Tuning an antibody against a Pseudovibrio PilZ domain protein

The starting design was an antibody Fv set against a PilZ domain protein from Pseudovibrio. Every structure and binding effect described here was computed, and none was measured.

Target sequence: MIPRPKLLEIENRDFKRHACHWPVVLLTDNFNRSCVIEDISNGGCRLLINTGKLVSGDTVKIQVPTRKLSFSGKVVWLHCEEAGIKFTSKPAKL

Starting design: VH: QVQLVQSGSELKKPGASVKVSCKASEYNFTDQSINWVKQAPGQGFEWMGWINTDDGEPTYAQGFTGRFVFSLDTSVSTAYLQISSLKAEDTATYYCANLHRLILAYWGQGTTVTVSS VL: DVVMTQTPPSLPVNPGEPASISCRSSQSLLDSEGKNLLHWYLQKPGQSPQLLIYKASFQQSGVPDRFSGSGSGTDFTLKISWVEAEDVGVYFCSQNIQVAVTFGGGTKLEIK

Predicted structure:
């Protein structure tokens, strides 16, 4: 199991994280999955999600209907039922 | 290439139920979600939602959260759409389609359900 | 929801001549990476819909080079540089910039 502190240190160095509980949809090339953003920053987010078909390095989109926002990103870590996403672009309006 | 083969067309009376099948082949069924799309006679397409084929979790579009149920049988690589308490407005052709590269890339041939008294 | 307006609804064309179909969306279909989430399908008579063009301009595998897509943002065009008899059917656009997928009303292409 990869230690959590290394990934957390990278995220903390670059951006402030804000705890939240936003229901969202993760979109991949082959499936869409309802999930929750547990915290978010300008550079990324942490998802509570079924990680079964996700692989580190996957390109994803996250749609946040309640905020009318869409993010593009990349899976950077997976741990149990959590995934870390690094945003690859600025958010777009839905 | 991906193939989705749907069950045959059905004639039903109001109040009955129907279960449409969509059998997938030529790819690993649990890798790609299955979406359902309705096309009423003389009308455009209406997206009904999807089901994730790895865990069976469905998501329904607004307007399809009641009498419509998505399900799977992964042992035969088949997705199902069940419509209960059929109404005249359910008369339509129903398509399954798989998600590939963020797109509904491959579609079944459609199943026409006709609801008439 | 994103409204998709497609024109013309019917398109009679002589074999060998070009055809052009327009699709307009009620909001921009550009995603955060600059890709247009607009796709074109053909439903030939008695057949399932088949994907022709994805993300506005990319040709699906196996689709003839005479089919091309263009446009960005809210205005999109499908072009057939010369029409053949097997091109008969209903063409429609779709968008998935939002979770709720929506479709254009369709364009029936017929041979004169």
């Amino acid at each position: 199991m990869i230690p959590r502190p290394k990934l957390l240190e990278i995220e903390n160095r670059d951006f402030k994280r804000h705890a939240c509980h936003w229901p969202v949809v993760l979109l991949t090339d082959n499936f869409n999955r309802s999930c929750v953003i547990e915290d978010i920053s300008n550079g990324g987010c942490r998802l509570l999600i079924n990680t079964g078909k996700l692989v580190s390095g996957d390109t994803v989109k996250i749609q946040v209907p309640t905020r009318k926002l869409s993010f593009s990103g990349k899976v950077v870590w997976l741990h149990c039922e959590e995934a870390g996403i690094k945003f690859t672009s600025k958010p777009a309006k839905l | 290439q991906v193939q989705l083969v749907q069950s045959g067309s059905e004639l039903k009376k109001p109040g009955a139920s129907v279960k449409v099948s969509c059998k997938a082949s030529e790819y690993n069924f649990t890798d790609q979600s299955i979406n359902w799309v309705k096309q009423a006679p003389g009308q455009g397409f209406e997206w009904m939602g999807w089901i994730n084929t790895d865990d069976g979790e469905p998501t329904y579009a607004q307007g399809f959260t009641g009498r419509f149920v998505f399900s799977l049988d992964t042992s035969v690589s088949t997705a199902y759409l069940q419509i209960s308490s059929l109404k005249a407005e359910d008369t339509a052709t129903y398509y399954c389609a798989n998600l590939h590269r963020l797109i509904l890339a491959y579609w079944g041939q459609g199943t026409t359900v006709t609801v008439s008294s | 929801d994103v409204v998709m307006t497609q024109t013309p609804p019917s398109l009679p064309v002589n074999p060998g001549e070009p055809a052009s179909i327009s699709c307009r969306s009620s909001q921009s279909l550009l995603d955060s990476e600059g890709k247009n989430l607009l796709h074109w399908y053909l439903q030939k008579p008695g057949q399932s819909p088949q994907l022709l063009i994805y993300k506005a301009s990319f040709q699906q595998s196996g689709v003839p080079d005479r089919f091309s897509g263009s446009g960005s943002g809210t205005d999109f065009t499908l072009k057939i540089s010369w029409v053949e008899a097997e091109d008969v059917g209903v063409y429609f656009c779709s968008q998935n910039i939002q979770v709720a997928v929506t479709f254009g009303g369709g364009t029936k292409l017929e041979i004169k």

Antibody residues carry H: or L: for the heavy or light chain, and target residues have no prefix. Numbering runs sequentially along each chain instead of following an antibody scheme.

The heavy chain gathered around the target loop from Thr28 to Phe31 and the strand that follows it. CDR-H1 and CDR-H3 made backbone hydrogen bonds to the loop, while CDR-H2 lay along the strand. Heavy-chain aspartates formed salt bridges with Arg33 and Lys53. The light chain sat alongside, reaching Val25, Lys61, Gln63, Ser72 and Ser89. This design served as the first lead, and each mutant was built on the current lead and compared with it.

The first mutant carried H:D55N, and its predicted affinity was lower. In CDR-H2, H:Asp55 had formed a salt bridge with Arg33 and a hydrogen bond with Asn50. Asparagine has nearly the same shape and can still hydrogen bond, but it is neutral, so the missing charge was the likely cause. The mutant could not be placed reliably on the target, which left its contacts unknown.

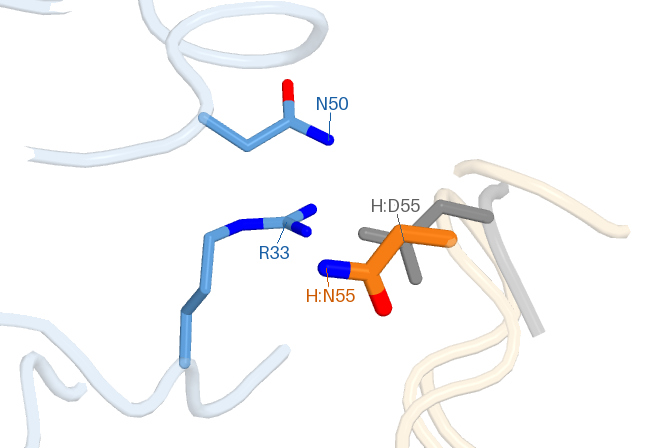
H:D55N laid onto the lead's pose near Arg33 and Asn50, with the old side chain gray, the new one orange and target residues blue. Throughout, dashed lines are the polar contacts of just the one model drawn; the discussion ignores those that don't recur across predictions.

The pair H:S33L and H:E57W also came out behind in the prediction. H:Ser33, in CDR-H1, had rested against Phe31 while its backbone bonded to that of Asn30. H:Glu57, in CDR-H2, had no lasting contact with the target. Leucine may have crowded the loop, but with both side chains enlarged and no trustworthy model of the complex, neither replacement could be singled out.

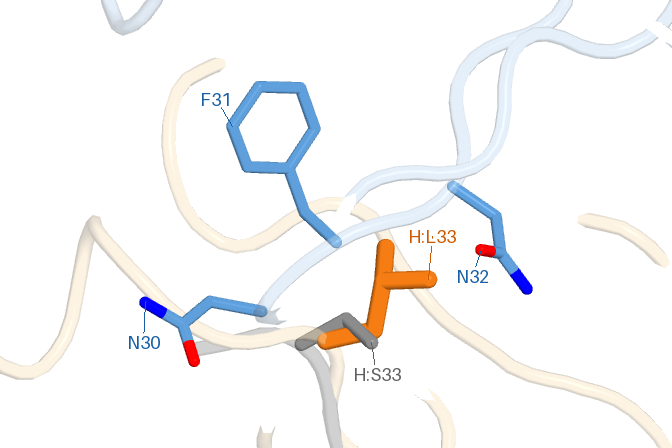
H:S33L overlaid on the lead's pose beside Asn30, Phe31 and Asn32.

With L:I97F, in CDR-L3, the modelled interaction got stronger. The isoleucine had contributed a backbone hydrogen bond to Gln63. Phenylalanine kept that bond and laid its ring against Leu94, at the target's C-terminal end, while nearby L:Val99 gained contact with Leu27. The larger side chain apparently reached hydrophobic surface that isoleucine had left unused. This mutant became the current lead.

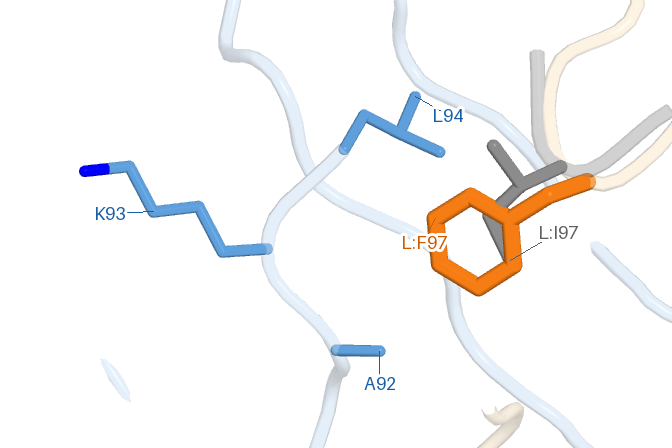
L:I97F with target residues Ala92, Lys93 and Leu94.

Next came H:N52S, in CDR-H2, which was predicted to destabilize the complex. Asparagine had hydrogen bonded to the backbone of Asn32, and serine did the same, so the contacts did not explain the loss. The shorter side chain may have filled the space less well.

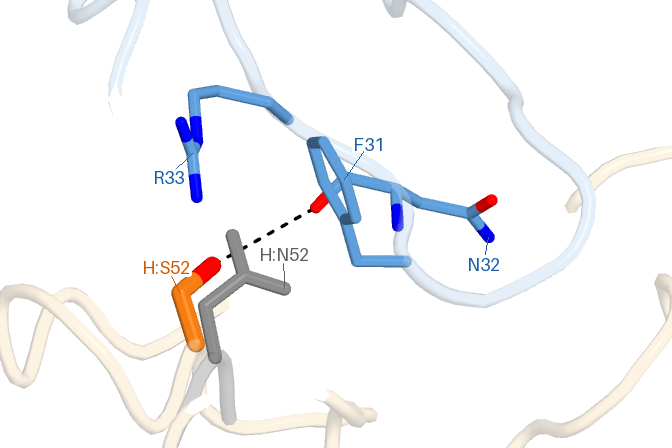
H:N52S next to Phe31, Asn32 and Arg33.

For H:D54Y, predicted affinity was far lower. H:Asp54 had sat in CDR-H2 between positively charged target residues, forming a salt bridge with Arg33 and leaning against Lys53. Tyrosine removed the complementary charge and added a bulky ring, and either could have hurt. No dependable binding arrangement emerged.

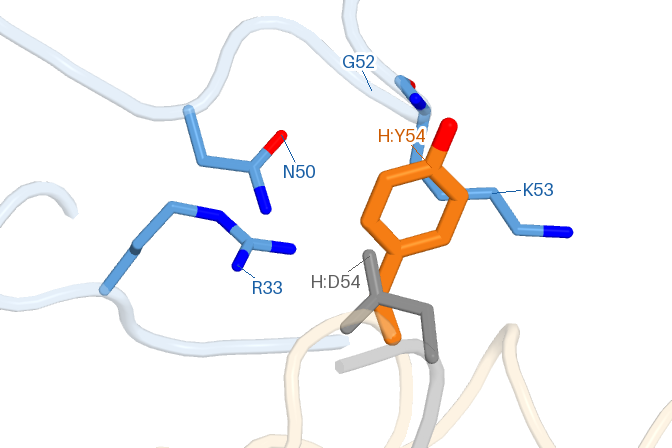
H:D54Y superimposed on the lead's pose among Arg33, Asn50, Gly52 and Lys53.

The mutant H:D55S came out far behind in the prediction, and its position on the target was uncertain. Like asparagine, serine could not replace the salt bridge to Arg33. It is also shorter and may have been unable to reach Asn50, which would fit the larger penalty. Together, the two mutants suggested that this site needed both the charge and the reach of aspartate.

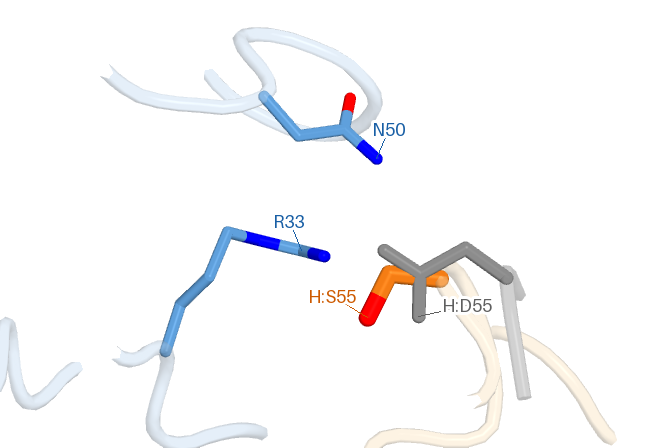
H:D55S placed on the lead's pose, with Arg33 and Asn50.

H:T30Q, in CDR-H1, left the predicted affinity essentially unchanged. Threonine had only grazed Lys53, and the longer glutamine did no more. At the rim of the interface, exchanging one neutral polar side chain for another seemed to matter little, and the lead kept its threonine.

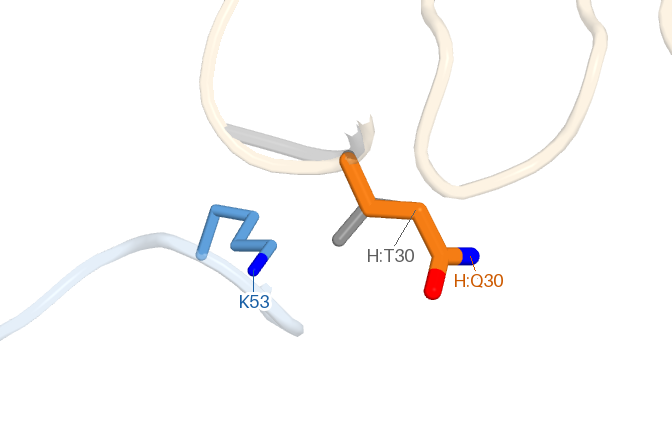
H:T30Q near the target's Lys53.

Combining H:S33V with H:L102P was predicted to destabilize the complex severely. H:Ser33 had held the target loop at Asn30 and Phe31. From CDR-H3, H:Leu102 had touched Thr28 and Asp29 and paired its backbone with that of Asp29. Proline lacks an amide hydrogen and restricts the backbone, so it could have broken that pairing, while branched valine could have crowded Phe31. The prediction did not settle on a pose, and the two effects could not be separated.

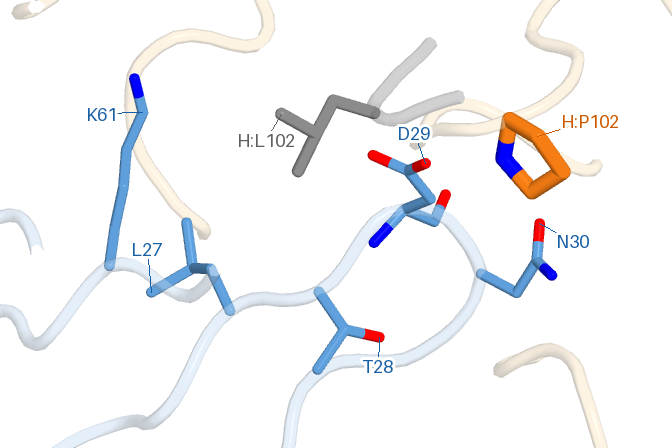
H:L102P mapped onto the lead's pose beside Leu27, Thr28, Asp29, Asn30 and Lys61.

With H:W50Q and H:L99S together, the modelled interaction got much weaker. H:Trp50, in CDR-H2, had covered Val25 and Asn32 and hydrogen bonded to the Asn32 backbone. H:Leu99, in CDR-H3, had nestled against Asn30 and Phe31. Smaller polar side chains probably stripped much of the close packing from the center of the interface. There was no reliable structure to check this against, and no way to divide the loss between them.

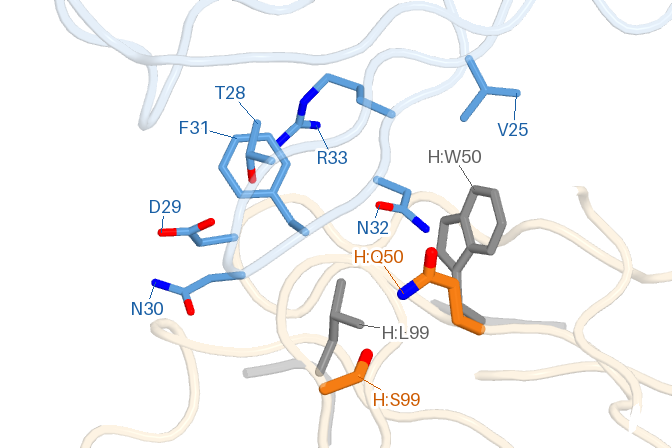
H:W50Q and H:L99S laid onto the lead's pose, with Val25 and the stretch from Thr28 to Arg33.

H:D54P left the predicted affinity far lower, again without a credible pose. Proline could not supply the salt bridge to Arg33, and it may also have distorted the CDR-H2 turn. Tyrosine and proline differ greatly in shape, so the charge that both removed was the simplest shared explanation.

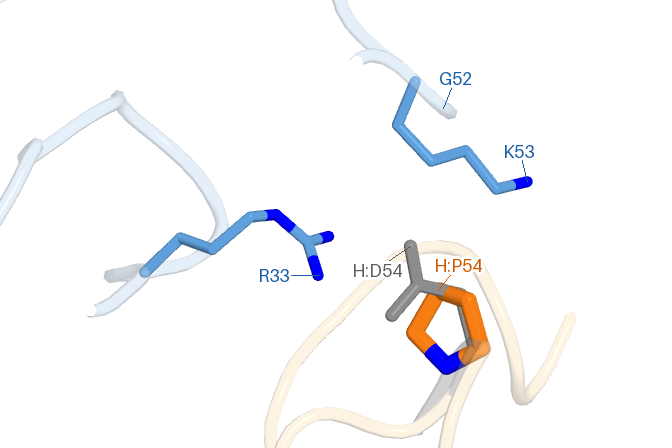
H:D54P overlaid on the lead's pose near Arg33, Gly52 and Lys53.

The replacement H:D31S, in CDR-H1, came out about level in the prediction. Aspartate had formed a salt bridge with Lys53, whereas serine merely brushed Lys53 and Asn30. An exposed salt bridge can be worth little because water competes for both partners, and that may have applied here, in contrast to the bridges with Arg33. The lead retained aspartate.

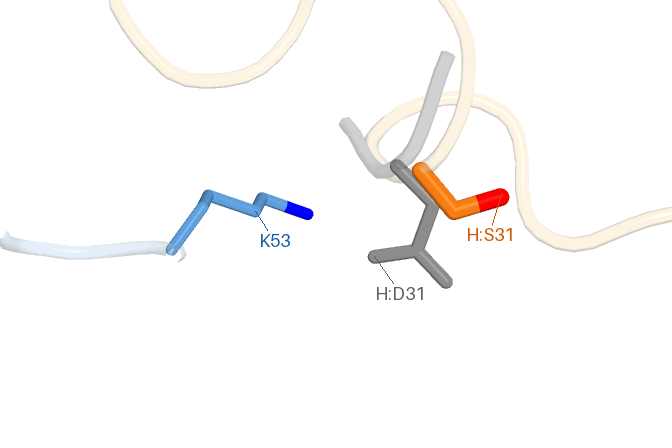
H:D31S alongside the target's Lys53.

H:L102Q was predicted to stabilize the complex greatly. In the lead, this CDR-H3 leucine had touched Thr28 and Asp29. Glutamine preserved the backbone pairing with Asp29, lay against Leu27 and Thr28, and added hydrogen bonds to the Thr28 backbone and to Asn32. The site evidently offered polar partners that leucine could not satisfy, and an amide on a flexible stem could reach them while still packing.

The surroundings shifted too. The backbone of H:Arg101 gained a hydrogen bond to Asn30, while H:His100 lost its bond to Asn30 and L:Ser32 lost its bond to Ser89. The mutant took over as the current lead, carrying L:I97F with it.

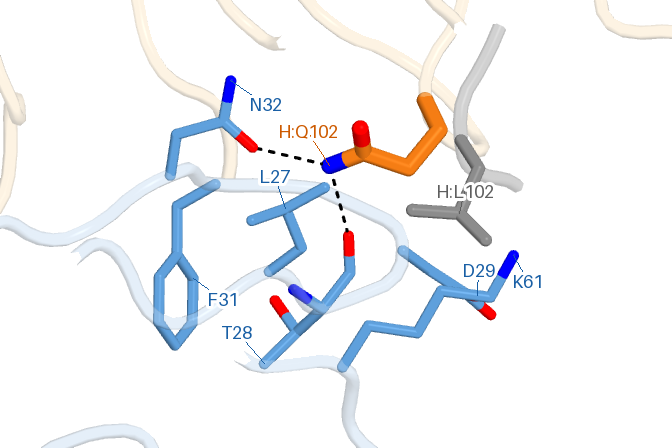
H:L102Q among Leu27, Thr28, Asp29, Phe31, Asn32 and Lys61.

A mutant joining H:S33G and H:N52S came out far behind in the prediction. Glycine kept the backbone bond to Asn30 but gave up serine's contact with Phe31, and H:Ser52 still bonded to the Asn32 backbone. Farther away, H:Asp55 lost its salt bridge with Arg33, H:Asp54 lost contact with Lys53, and L:Val99 came away from Leu27. Trimming both side chains seemed to loosen the wider interface. H:N52S alone had cost less, hinting that glycine added to the damage, though that comparison involved an earlier lead.

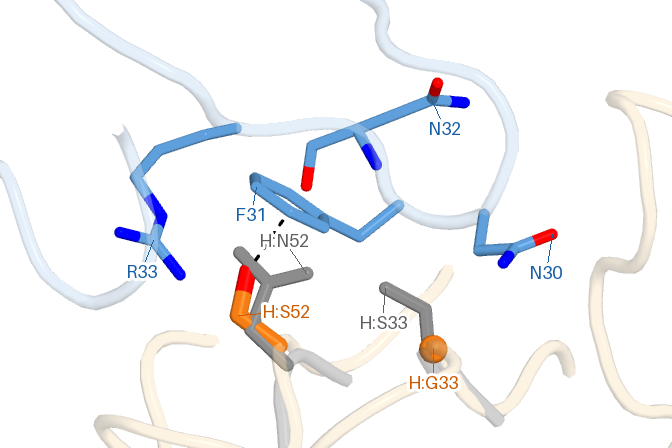
H:S33G and H:N52S with Asn30, Phe31, Asn32 and Arg33.

For H:L99F with H:R101L, both in CDR-H3, predicted affinity was higher. Phenylalanine kept leucine's contacts with Asn30 and Phe31 and extended them to Asn32. H:Leu101 retained the backbone bonds to Asp29 and Asn30 and added packing against Asp29, with which the arginine had formed no salt bridge. H:His100 recovered its hydrogen bond to Asn30, and the backbone of H:Asp31 gained one to the same residue. A snugger fit around the loop was a plausible reason, although neither replacement was tried alone. Both went into the current lead.

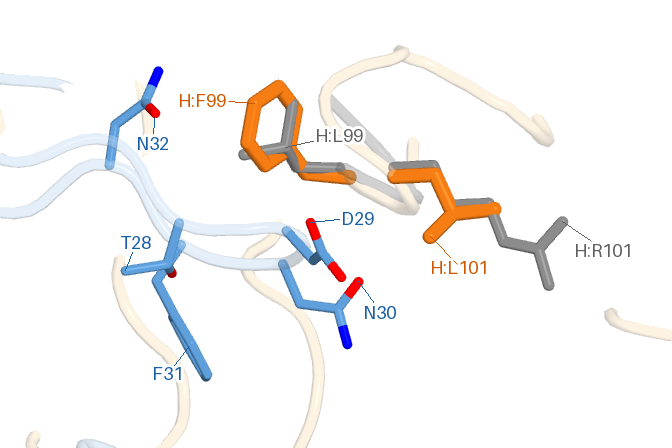
H:L99F and H:R101L against the target stretch from Thr28 to Asn32.

With L:Q27Y and L:F97Y, the modelled interaction stayed about as strong as before. In CDR-L1, position 27 only skimmed Leu94, whether it held glutamine or tyrosine. L:Tyr97 kept phenylalanine's contacts with Gln63 and Leu94 and added a hydrogen bond to the Lys93 backbone, while L:Asp31 settled against Lys61. The new bond may only have repaid the cost of taking the hydroxyl out of water, or the replacements may have offset each other. Neither was carried forward.

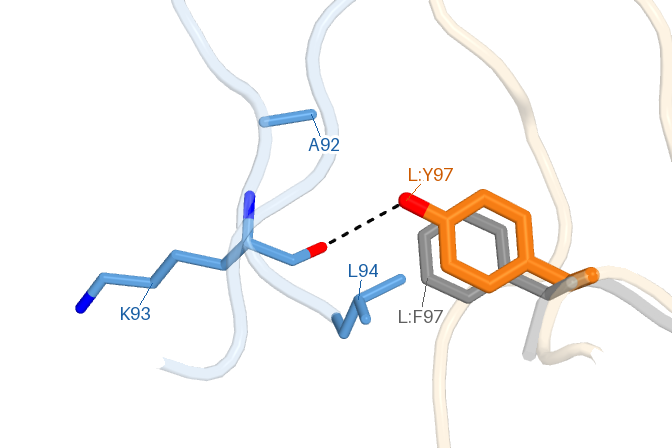
L:F97Y beside Ala92, Lys93 and Leu94.

The best design overall therefore combined L:I97F, H:L99F, H:R101L and H:L102Q. It came out far ahead of the starting design in the prediction, with a confidently modelled interface.

Final design: VH: QVQLVQSGSELKKPGASVKVSCKASEYNFTDQSINWVKQAPGQGFEWMGWINTDDGEPTYAQGFTGRFVFSLDTSVSTAYLQISSLKAEDTATYYCANFHLQILAYWGQGTTVTVSS VL: DVVMTQTPPSLPVNPGEPASISCRSSQSLLDSEGKNLLHWYLQKPGQSPQLLIYKASFQQSGVPDRFSGSGSGTDFTLKISWVEAEDVGVYFCSQNFQVAVTFGGGTKLEIK

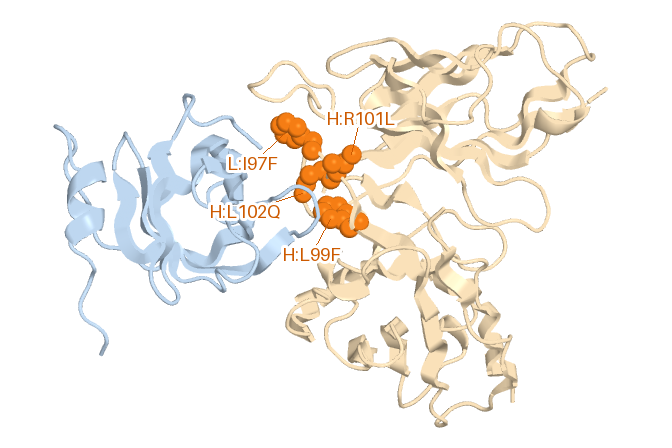
The whole final complex, with the target pale blue, the antibody pale orange and the side chains that differ from the start as orange spheres.

Against this target, the predictions favored a close hold on the stretch from Thr28 to Arg33. That meant backbone hydrogen bonds from H:33, H:101 and H:102, and glutamine at H:102 to satisfy Thr28 and Asn32. It also meant large side chains around the loop, with H:Trp50 retained and H:Phe99 and H:Leu101 introduced as a pair. Arg33 called for negative charge, supplied by aspartates at both H:54 and H:55. On the light chain, an aromatic ring at L:97 suited Leu94, while H:30 and H:31 tolerated the polar alternatives tried.

The predictions argued against neutralizing either aspartate facing Arg33 or shortening H:Asn52. Mutants that enlarged or removed the H:Ser33 side chain, put proline at H:102, or made H:50 and H:99 smaller and polar also fared poorly, though each of those replacements was seen only in combination with another.